The target is an HTH domain from Enterocloster clostridioformis.

Target sequence: MQKRQYKILKLLYRSDGFVTVERLAADVQCSLKTIRNDLKQLGSFLEEHGLGKIVSKSNKGVCLMKGKDWDAAKQDIQKAS

Starting nanobody, numbered sequentially along the chain: EVQLVESGGGLVQPGGSLRLSCAASGVTSRPIILGWFRQAPGKGREFVATHDSIDGIVRTNYADSVKGRFTISRDNAGNSVYLQMNSLRAEDTAVYYCLFVLPDERRGGELVGYWGQGTQVTVSS

Predicted complex (target, then binder):
């Protein structure tokens, strides 16, 4: 029984770089709106638990920034605040 | 219900070693991320180590401040995670928390993070 967000996480883990939202939506078989909402929720979960961050870049899509970049991820979440 | 219990904390002299354990009960699916975090008084929670097997390949990650001194491991058959801490320093003094991330079948497999209550590690001469 695969949850959609866990399937997205697996796909990002197997990728060596950016994956387009369109490709993720096709692989998971859901709408673009649904995949974008899932990425927002998954990103919030990862950041809240200090596990990583999902990074978006125009025309490249999204990628997972993992645990070895933990200090950089903390700076990205407004260390100055 | 999922419950995590840390153990193995205590008072130790600089240069000493401790082994932290975290055992989970009530778990109905295999955890995919296991982690250790720490919090010193008046500071924010700090990443220490993670062990993950999301894509079938085991990966471990460490904060730069603990590389070469700390080792994360897990029980191959069960739901326990360990942190071997060697060459302890005063700056390692903190409450250490374990984290388990697993799919929750009651939520259709949504990922859920569970935290332990914490165990105190004090490094003092």

All structures and outcomes here are computed, and none has been confirmed by experiment.

Do Asp52Asn, Glu110Arg and Val112Gln together weaken or strengthen predicted binding? The binder's Asp52, in CDR2, hydrogen-bonds to the target's Tyr13, while Glu110 and Val112, in CDR3, graze its Gln5 and Phe45. They weaken it, and the starting sequence remains the working design. The variant cannot be placed reliably, and no single edit can be blamed.

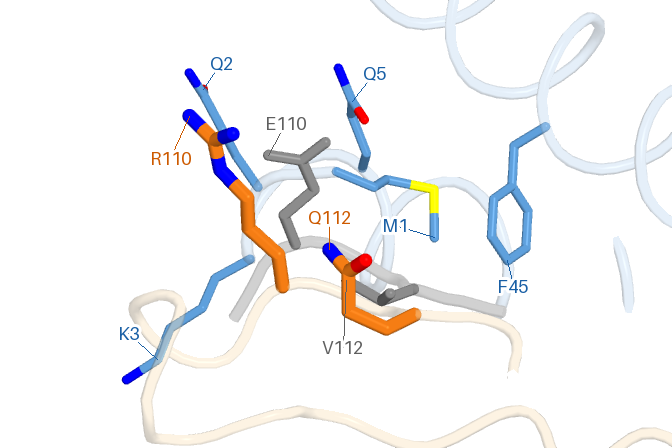
Glu110Arg and Val112Gln near the target's Gln5 and Phe45, with old side chains gray, new ones orange and target residues blue. These views use one predicted model apiece and draw its polar contacts as dashes; the description keeps to bonds found in a majority of the models.

Could you tell me whether Arg59Tyr improves predicted affinity? This CDR2 arginine sits near the target's Lys66, another positive charge. Yes, it improves greatly, and the edit is kept. Tyr59 rests against the target's Tyr13, the binder's Asp52 gains a salt bridge to Lys66, and its Asp55 reaches the target's Tyr6 and Lys10. Trading repulsion for aromatic contact probably explains the gain.

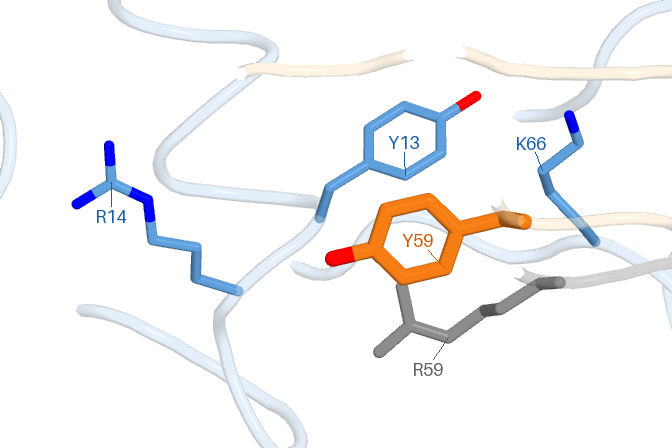
Arg59Tyr with the target's Tyr13, Arg14 and Lys66.

True or false: Gly113Pro, at a CDR3 glycine that skims the target's Phe45 and His49, weakens predicted binding. True, and severely, so it is discarded. Proline presses on both residues, but the binder's Leu99 loses His49, and its Ile54 and Asp55 lose the target's Tyr6. The ring may displace the binder from its seat.

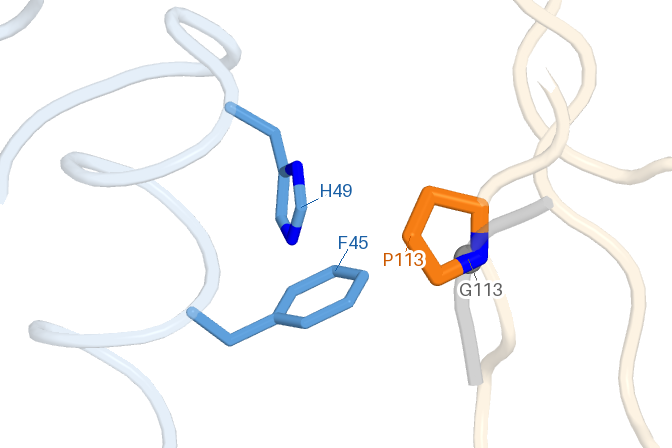
Gly113Pro beside the target's Phe45 and His49.

Is the variant with Thr50Lys, Leu99Ala and Arg107Gln predicted to improve on the working design? The binder's Thr50 brushes the target's Leu51 and Lys66, Leu99 lies against its His49 and Leu51, and Arg107 makes a backbone hydrogen bond to its Gln2. No, it is a large step backward, with no dependable pose. Added positive charge near Lys66 and a shortened hydrophobic side chain are both plausible causes.

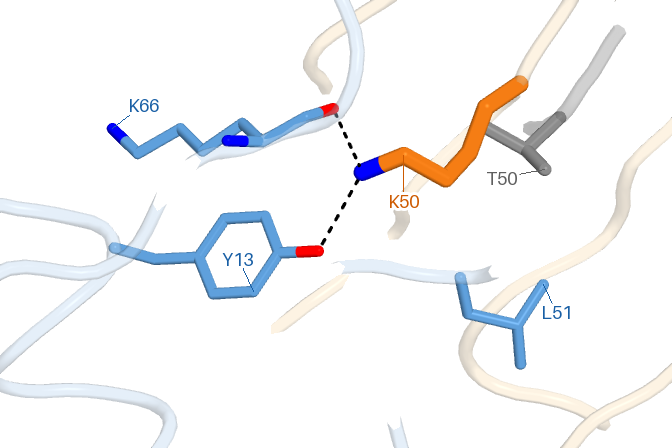
Thr50Lys with the target's Tyr13, Leu51 and Lys66.

How does Thr50Phe, at that same lightly engaged CDR2 threonine, affect the computed favourability of binding? It goes down sharply, and the edit is dropped. No trustworthy complex emerges, but the position may simply lack room for a large side chain.

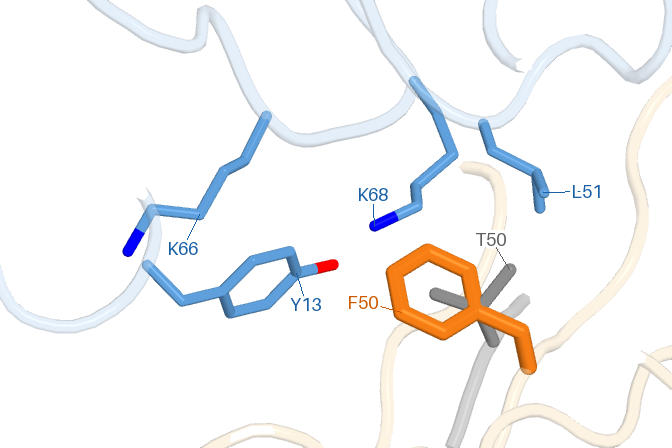
Thr50Phe amid the target's Tyr13, Leu51, Lys66 and Lys68.

Does the Asp55Gly variant retain less predicted affinity than the working design? This CDR2 aspartate contacts the target's Lys10, forms a salt bridge with its Arg14 and makes a backbone hydrogen bond to its Tyr6. No, it retains about the same, and Asp55 stays. Glycine keeps only the backbone bond, which suggests that the loop's shape matters more than the salt bridge.

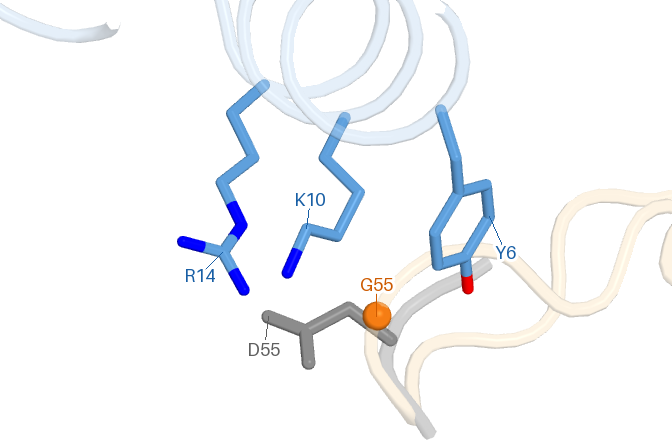
Asp55Gly with the target's Tyr6, Lys10 and Arg14.

Do Ser53Tyr, Pro103Val and Glu110Asn weaken or strengthen predicted binding? The binder's Ser53 grazes the target's Tyr6, Pro103 has no lasting contact, and Glu110 leans on the target's Gln2. They strengthen it, and all three are kept. Tyr53 remains peripheral, Val103 meets Tyr6, and Asn110 lies against the target's Gln5. The binder's Leu111 also gains contact with Tyr6 and a backbone hydrogen bond to Gln5. CDR3 seems better seated, though the credit cannot be divided.

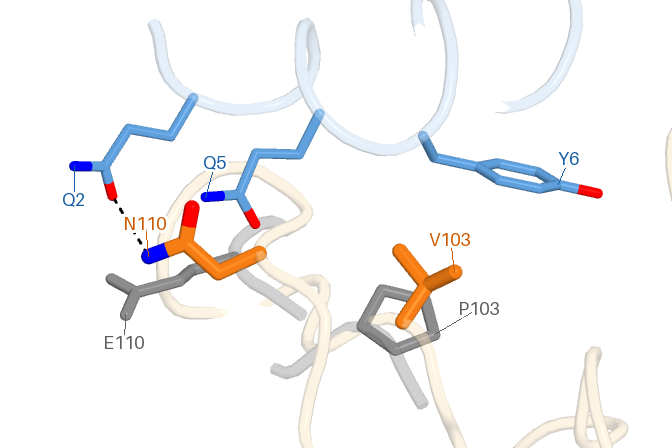
Glu110Asn and Pro103Val with the target's Gln2, Gln5 and Tyr6.

Would you tell me whether Asp52Val improves predicted affinity? The aspartate both touches and hydrogen-bonds to the target's Tyr13. No, affinity drops, and Asp52 stays. Valine still touches the ring but cannot bond to its hydroxyl, and the binder's Ile54 loses the target's Tyr6. Removing a negative charge near the target's Lys66 may also hurt.

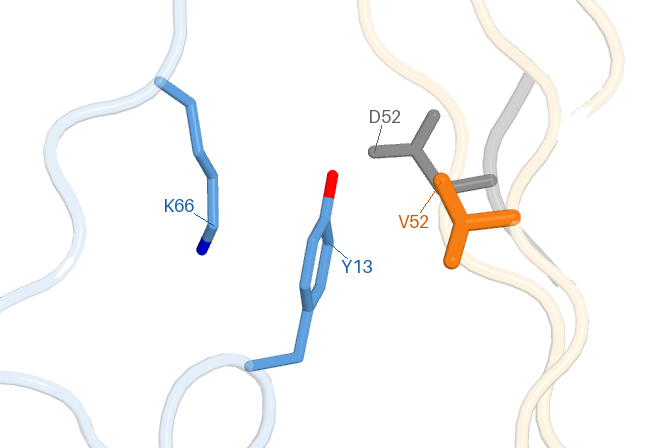
Asp52Val near the target's Tyr13 and Lys66.

True or false: Gly113Tyr, replacing the glycine that lightly meets the target's Phe45 and His49, makes a weaker binder in the model. True, much weaker, so glycine stays. Tyrosine contacts both and hydrogen-bonds to His49, yet the binder's Leu99 again loses His49. As with proline, the new contacts seem to come at the expense of a better fit.

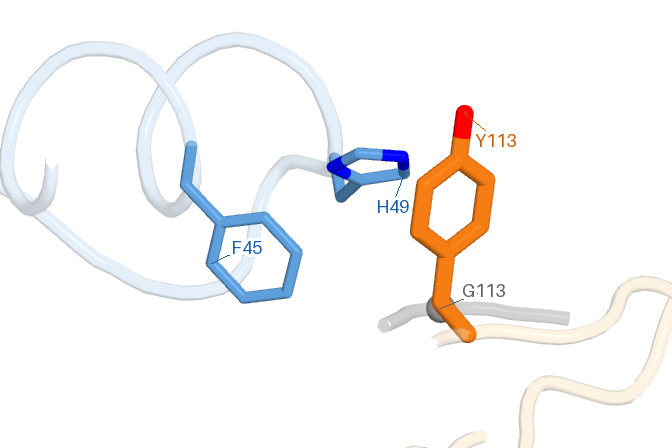
Gly113Tyr beside the target's Phe45 and His49.

Would you kindly say whether Tyr59Leu, which replaces the ring resting on the target's Tyr13, is a predicted improvement? No, it is a step backward and is set aside. Leucine finds no stable partner. Since it is also uncharged, tyrosine's earlier benefit probably came from its ring as well as from removing arginine.

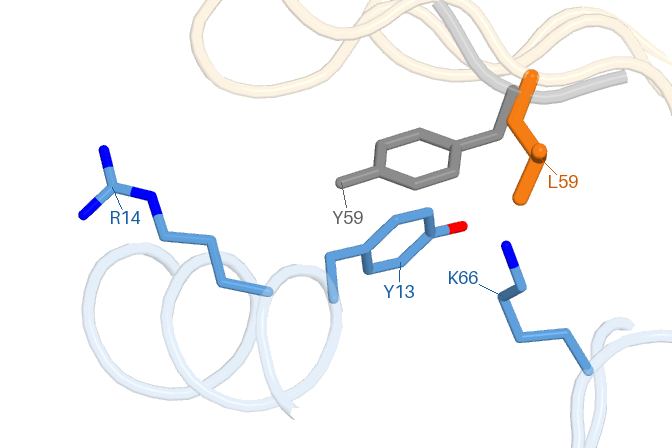
Tyr59Leu with the target's Tyr13, Arg14 and Lys66.

How do Ile54Tyr, Asp55Glu and Gly113Leu affect the computed favourability of binding? The binder's Ile54 nestles among the target's Tyr6, Lys10 and Tyr13, Asp55 engages its Lys10 and Arg14, and Gly113 skims its Phe45 and His49. It falls steeply, and the set is rejected. The pose is uncertain. Filling position 113 fits the earlier losses, but the other enlargements could contribute.

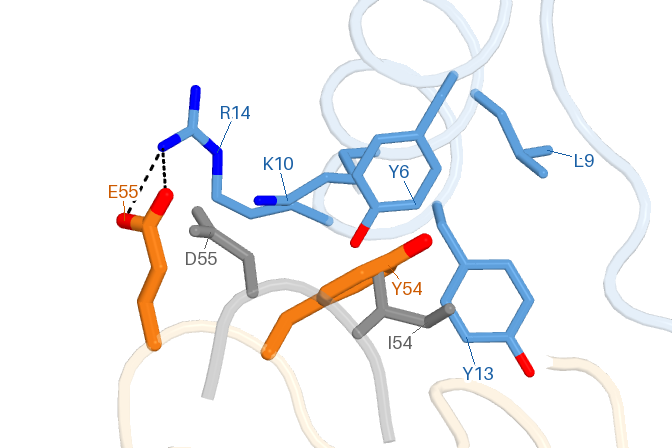
Ile54Tyr and Asp55Glu by the target's Tyr6, Leu9, Lys10, Tyr13 and Arg14.

Does Asp52Ser, at the aspartate bonded to the target's Tyr13, leave less predicted affinity than the working design has? Yes, it leaves less, and Asp52 stays. Serine preserves both the contact and the hydrogen bond, although the binder's Ile54 again loses the target's Tyr6. The bond alone appears insufficient, so aspartate's charge or shape probably matters.

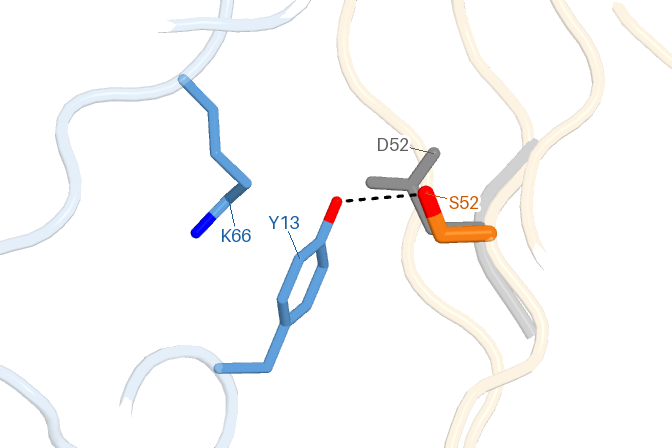
Asp52Ser near the target's Tyr13 and Lys66.

Do Ile54Leu, Asp55His and Arg107Glu weaken or strengthen predicted binding? The binder's Ile54 contacts the target's Tyr6, Lys10 and Tyr13, Asp55 meets its Lys10 and Arg14, and Arg107 now has no regular partner. They weaken it greatly and are discarded. Leu54 adds the target's Leu9, His55 touches Arg14 without a salt bridge, and Glu107 stays unengaged. Glycine lost that bridge harmlessly, so these contacts do not readily explain the drop.

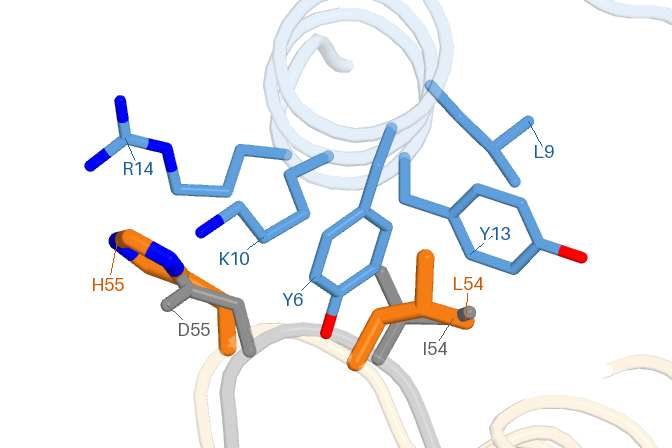
Ile54Leu and Asp55His by the target's Tyr6, Leu9, Lys10, Tyr13 and Arg14.

Could you tell me whether Asp55Ser, Gly108Tyr and Leu111Met improve predicted affinity? The binder's Asp55 engages the target's Lys10 and Arg14, Gly108 brushes its Gln2, Lys3 and Arg4, and Leu111 contacts its Tyr6 and Phe45 while bonding to Gln5. No, affinity drops, and none is kept. Ser55 retains only Lys10, and Tyr108 just grazes Gln2. Met111 lies against the target's Leu42 and Phe45, giving up Tyr6 and Gln5, which may loosen CDR3.

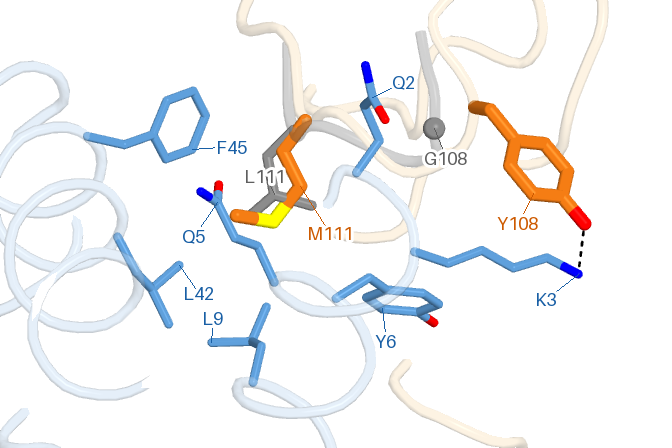
Leu111Met and Gly108Tyr near the target's Gln2, Gln5, Tyr6, Leu42 and Phe45.

True or false: Tyr59Leu, Gly109Thr and Gly113Thr together weaken predicted binding. The binder's Tyr59 rests on the target's Tyr13, Gly109 skims its Lys3, Gln5 and Tyr6, and Gly113 skims its Phe45 and His49. True, by a wide margin, so they are dropped. No reliable pose results. Changes at 59 and 113 have already hurt on their own, so little can be inferred about 109.

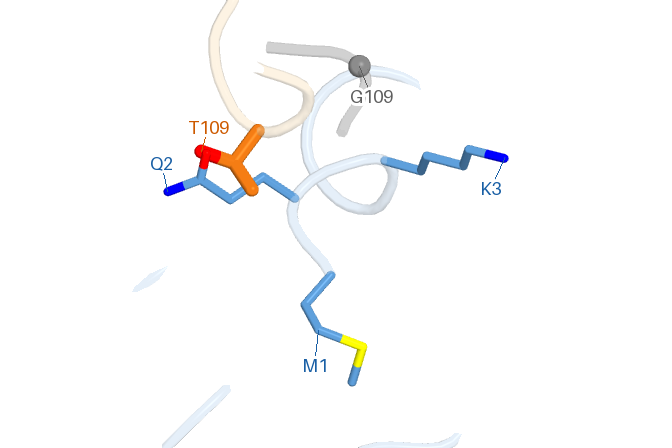
Gly109Thr, laid onto the earlier design's pose, near the target's Met1, Gln2 and Lys3.

Is Leu99Asn, at the CDR3 leucine lying against the target's His49 and Leu51, predicted to improve on the working design? No, it is a major step backward, and leucine stays. Asparagine hardly reaches either residue. This patch probably needs a nonpolar side chain to cover it.

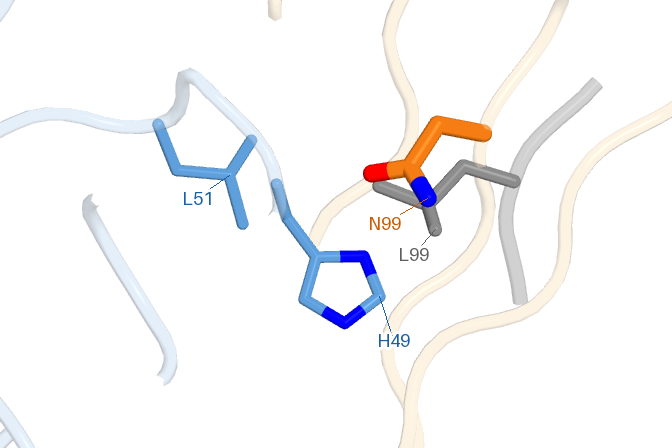
Leu99Asn with the target's His49 and Leu51.

How is the computed favourability of binding affected by Asp55Thr, at the aspartate meeting the target's Lys10 and Arg14? It goes down markedly, and the edit is rejected. Threonine touches both but forms no salt bridge. Because glycine was tolerated, lost charge is an unlikely sole cause, and the branched side chain may instead strain the loop.

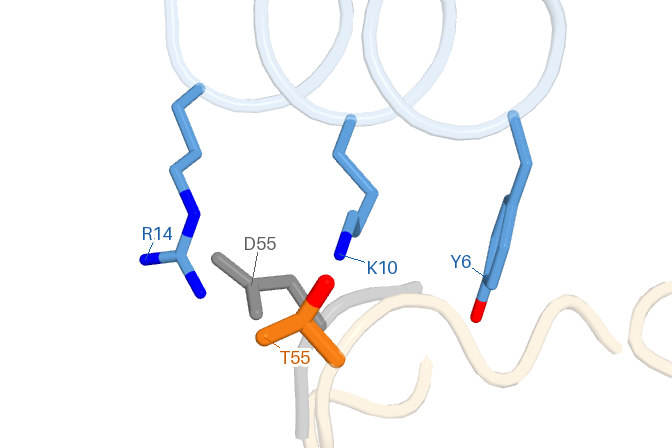
Asp55Thr with the target's Tyr6, Lys10 and Arg14.

Does the variant with Thr50Leu, Asp55Ser and Gly109Tyr retain less predicted affinity? The binder's Thr50 brushes the target's Leu51, Asp55 engages its Lys10 and Arg14, and Gly109 lies close to its Lys3, Gln5 and Tyr6. Yes, far less, so the working design stands. The complex cannot be modelled with confidence. Crowding at 50 would echo the phenylalanine result, but the edits cannot be separated.

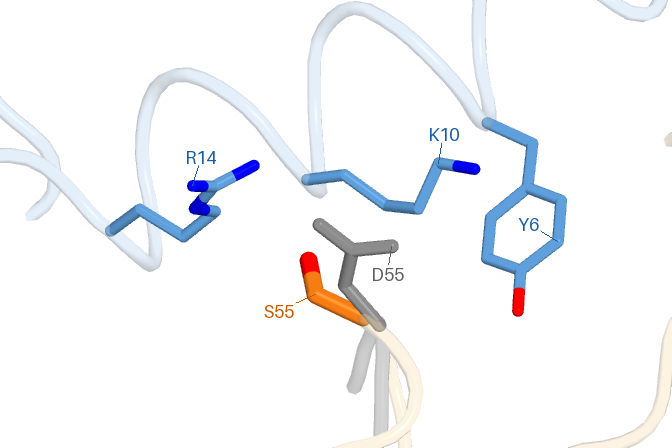
Asp55Ser with the target's Tyr6, Lys10 and Arg14.

Does Val112Tyr, at a CDR3 valine grazing the target's Phe45, weaken or strengthen predicted binding? It strengthens it, and the edit is kept. Tyrosine also only grazes Phe45, but the binder's Gly109 gains a backbone-to-backbone hydrogen bond with the target's Tyr6, while Asn110 leaves the target's Gln5. The benefit is probably indirect, through the loop's shape.

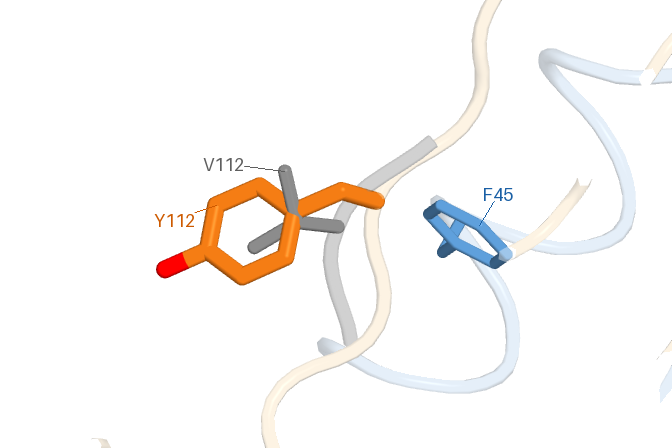
Val112Tyr near the target's Phe45.

The best design carries Ser53Tyr, Arg59Tyr, Pro103Val, Glu110Asn and Val112Tyr. Its predicted binding is far better than the start's, with moderate confidence in the modelled interface.

Final sequence: EVQLVESGGGLVQPGGSLRLSCAASGVTSRPIILGWFRQAPGKGREFVATHDYIDGIVYTNYADSVKGRFTISRDNAGNSVYLQMNSLRAEDTAVYYCLFVLVDERRGGNLYGYWGQGTQVTVSS

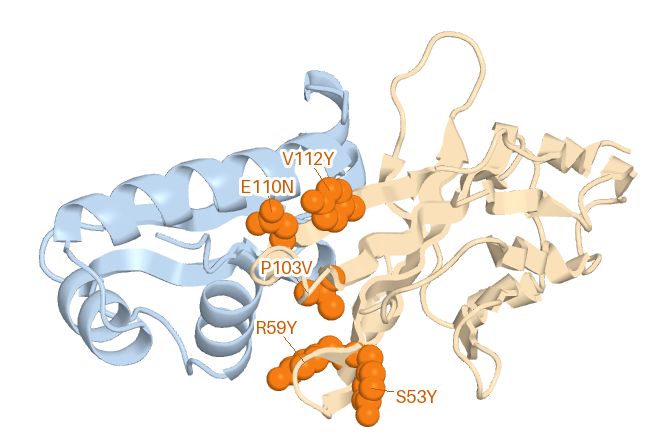
The final complex, with the target pale blue, the binder pale orange and side chains that differ from the start as orange spheres.

Around the target's Tyr13 and Lys66, the predictions favor an aromatic ring at binder position 59 and aspartate at 52. The target's Tyr6 is met by the nonpolar Ile32, Ile54, Val103 and Leu111, and by backbone hydrogen bonds from Asp55 and Gly109. Over the target's Phe45, His49 and Leu51, the predictions favor hydrophobic cover, especially Leu99, supported by Ile33, Val101, Leu111 and Trp115. Tyrosine suits binder position 112, and 55 accepts aspartate or glycine.

They disfavor positive charge near the target's Lys66, bulk at binder position 50, threonine at 55, a polar replacement for Leu99, and replacing Gly113, even when the new side chain adds contacts.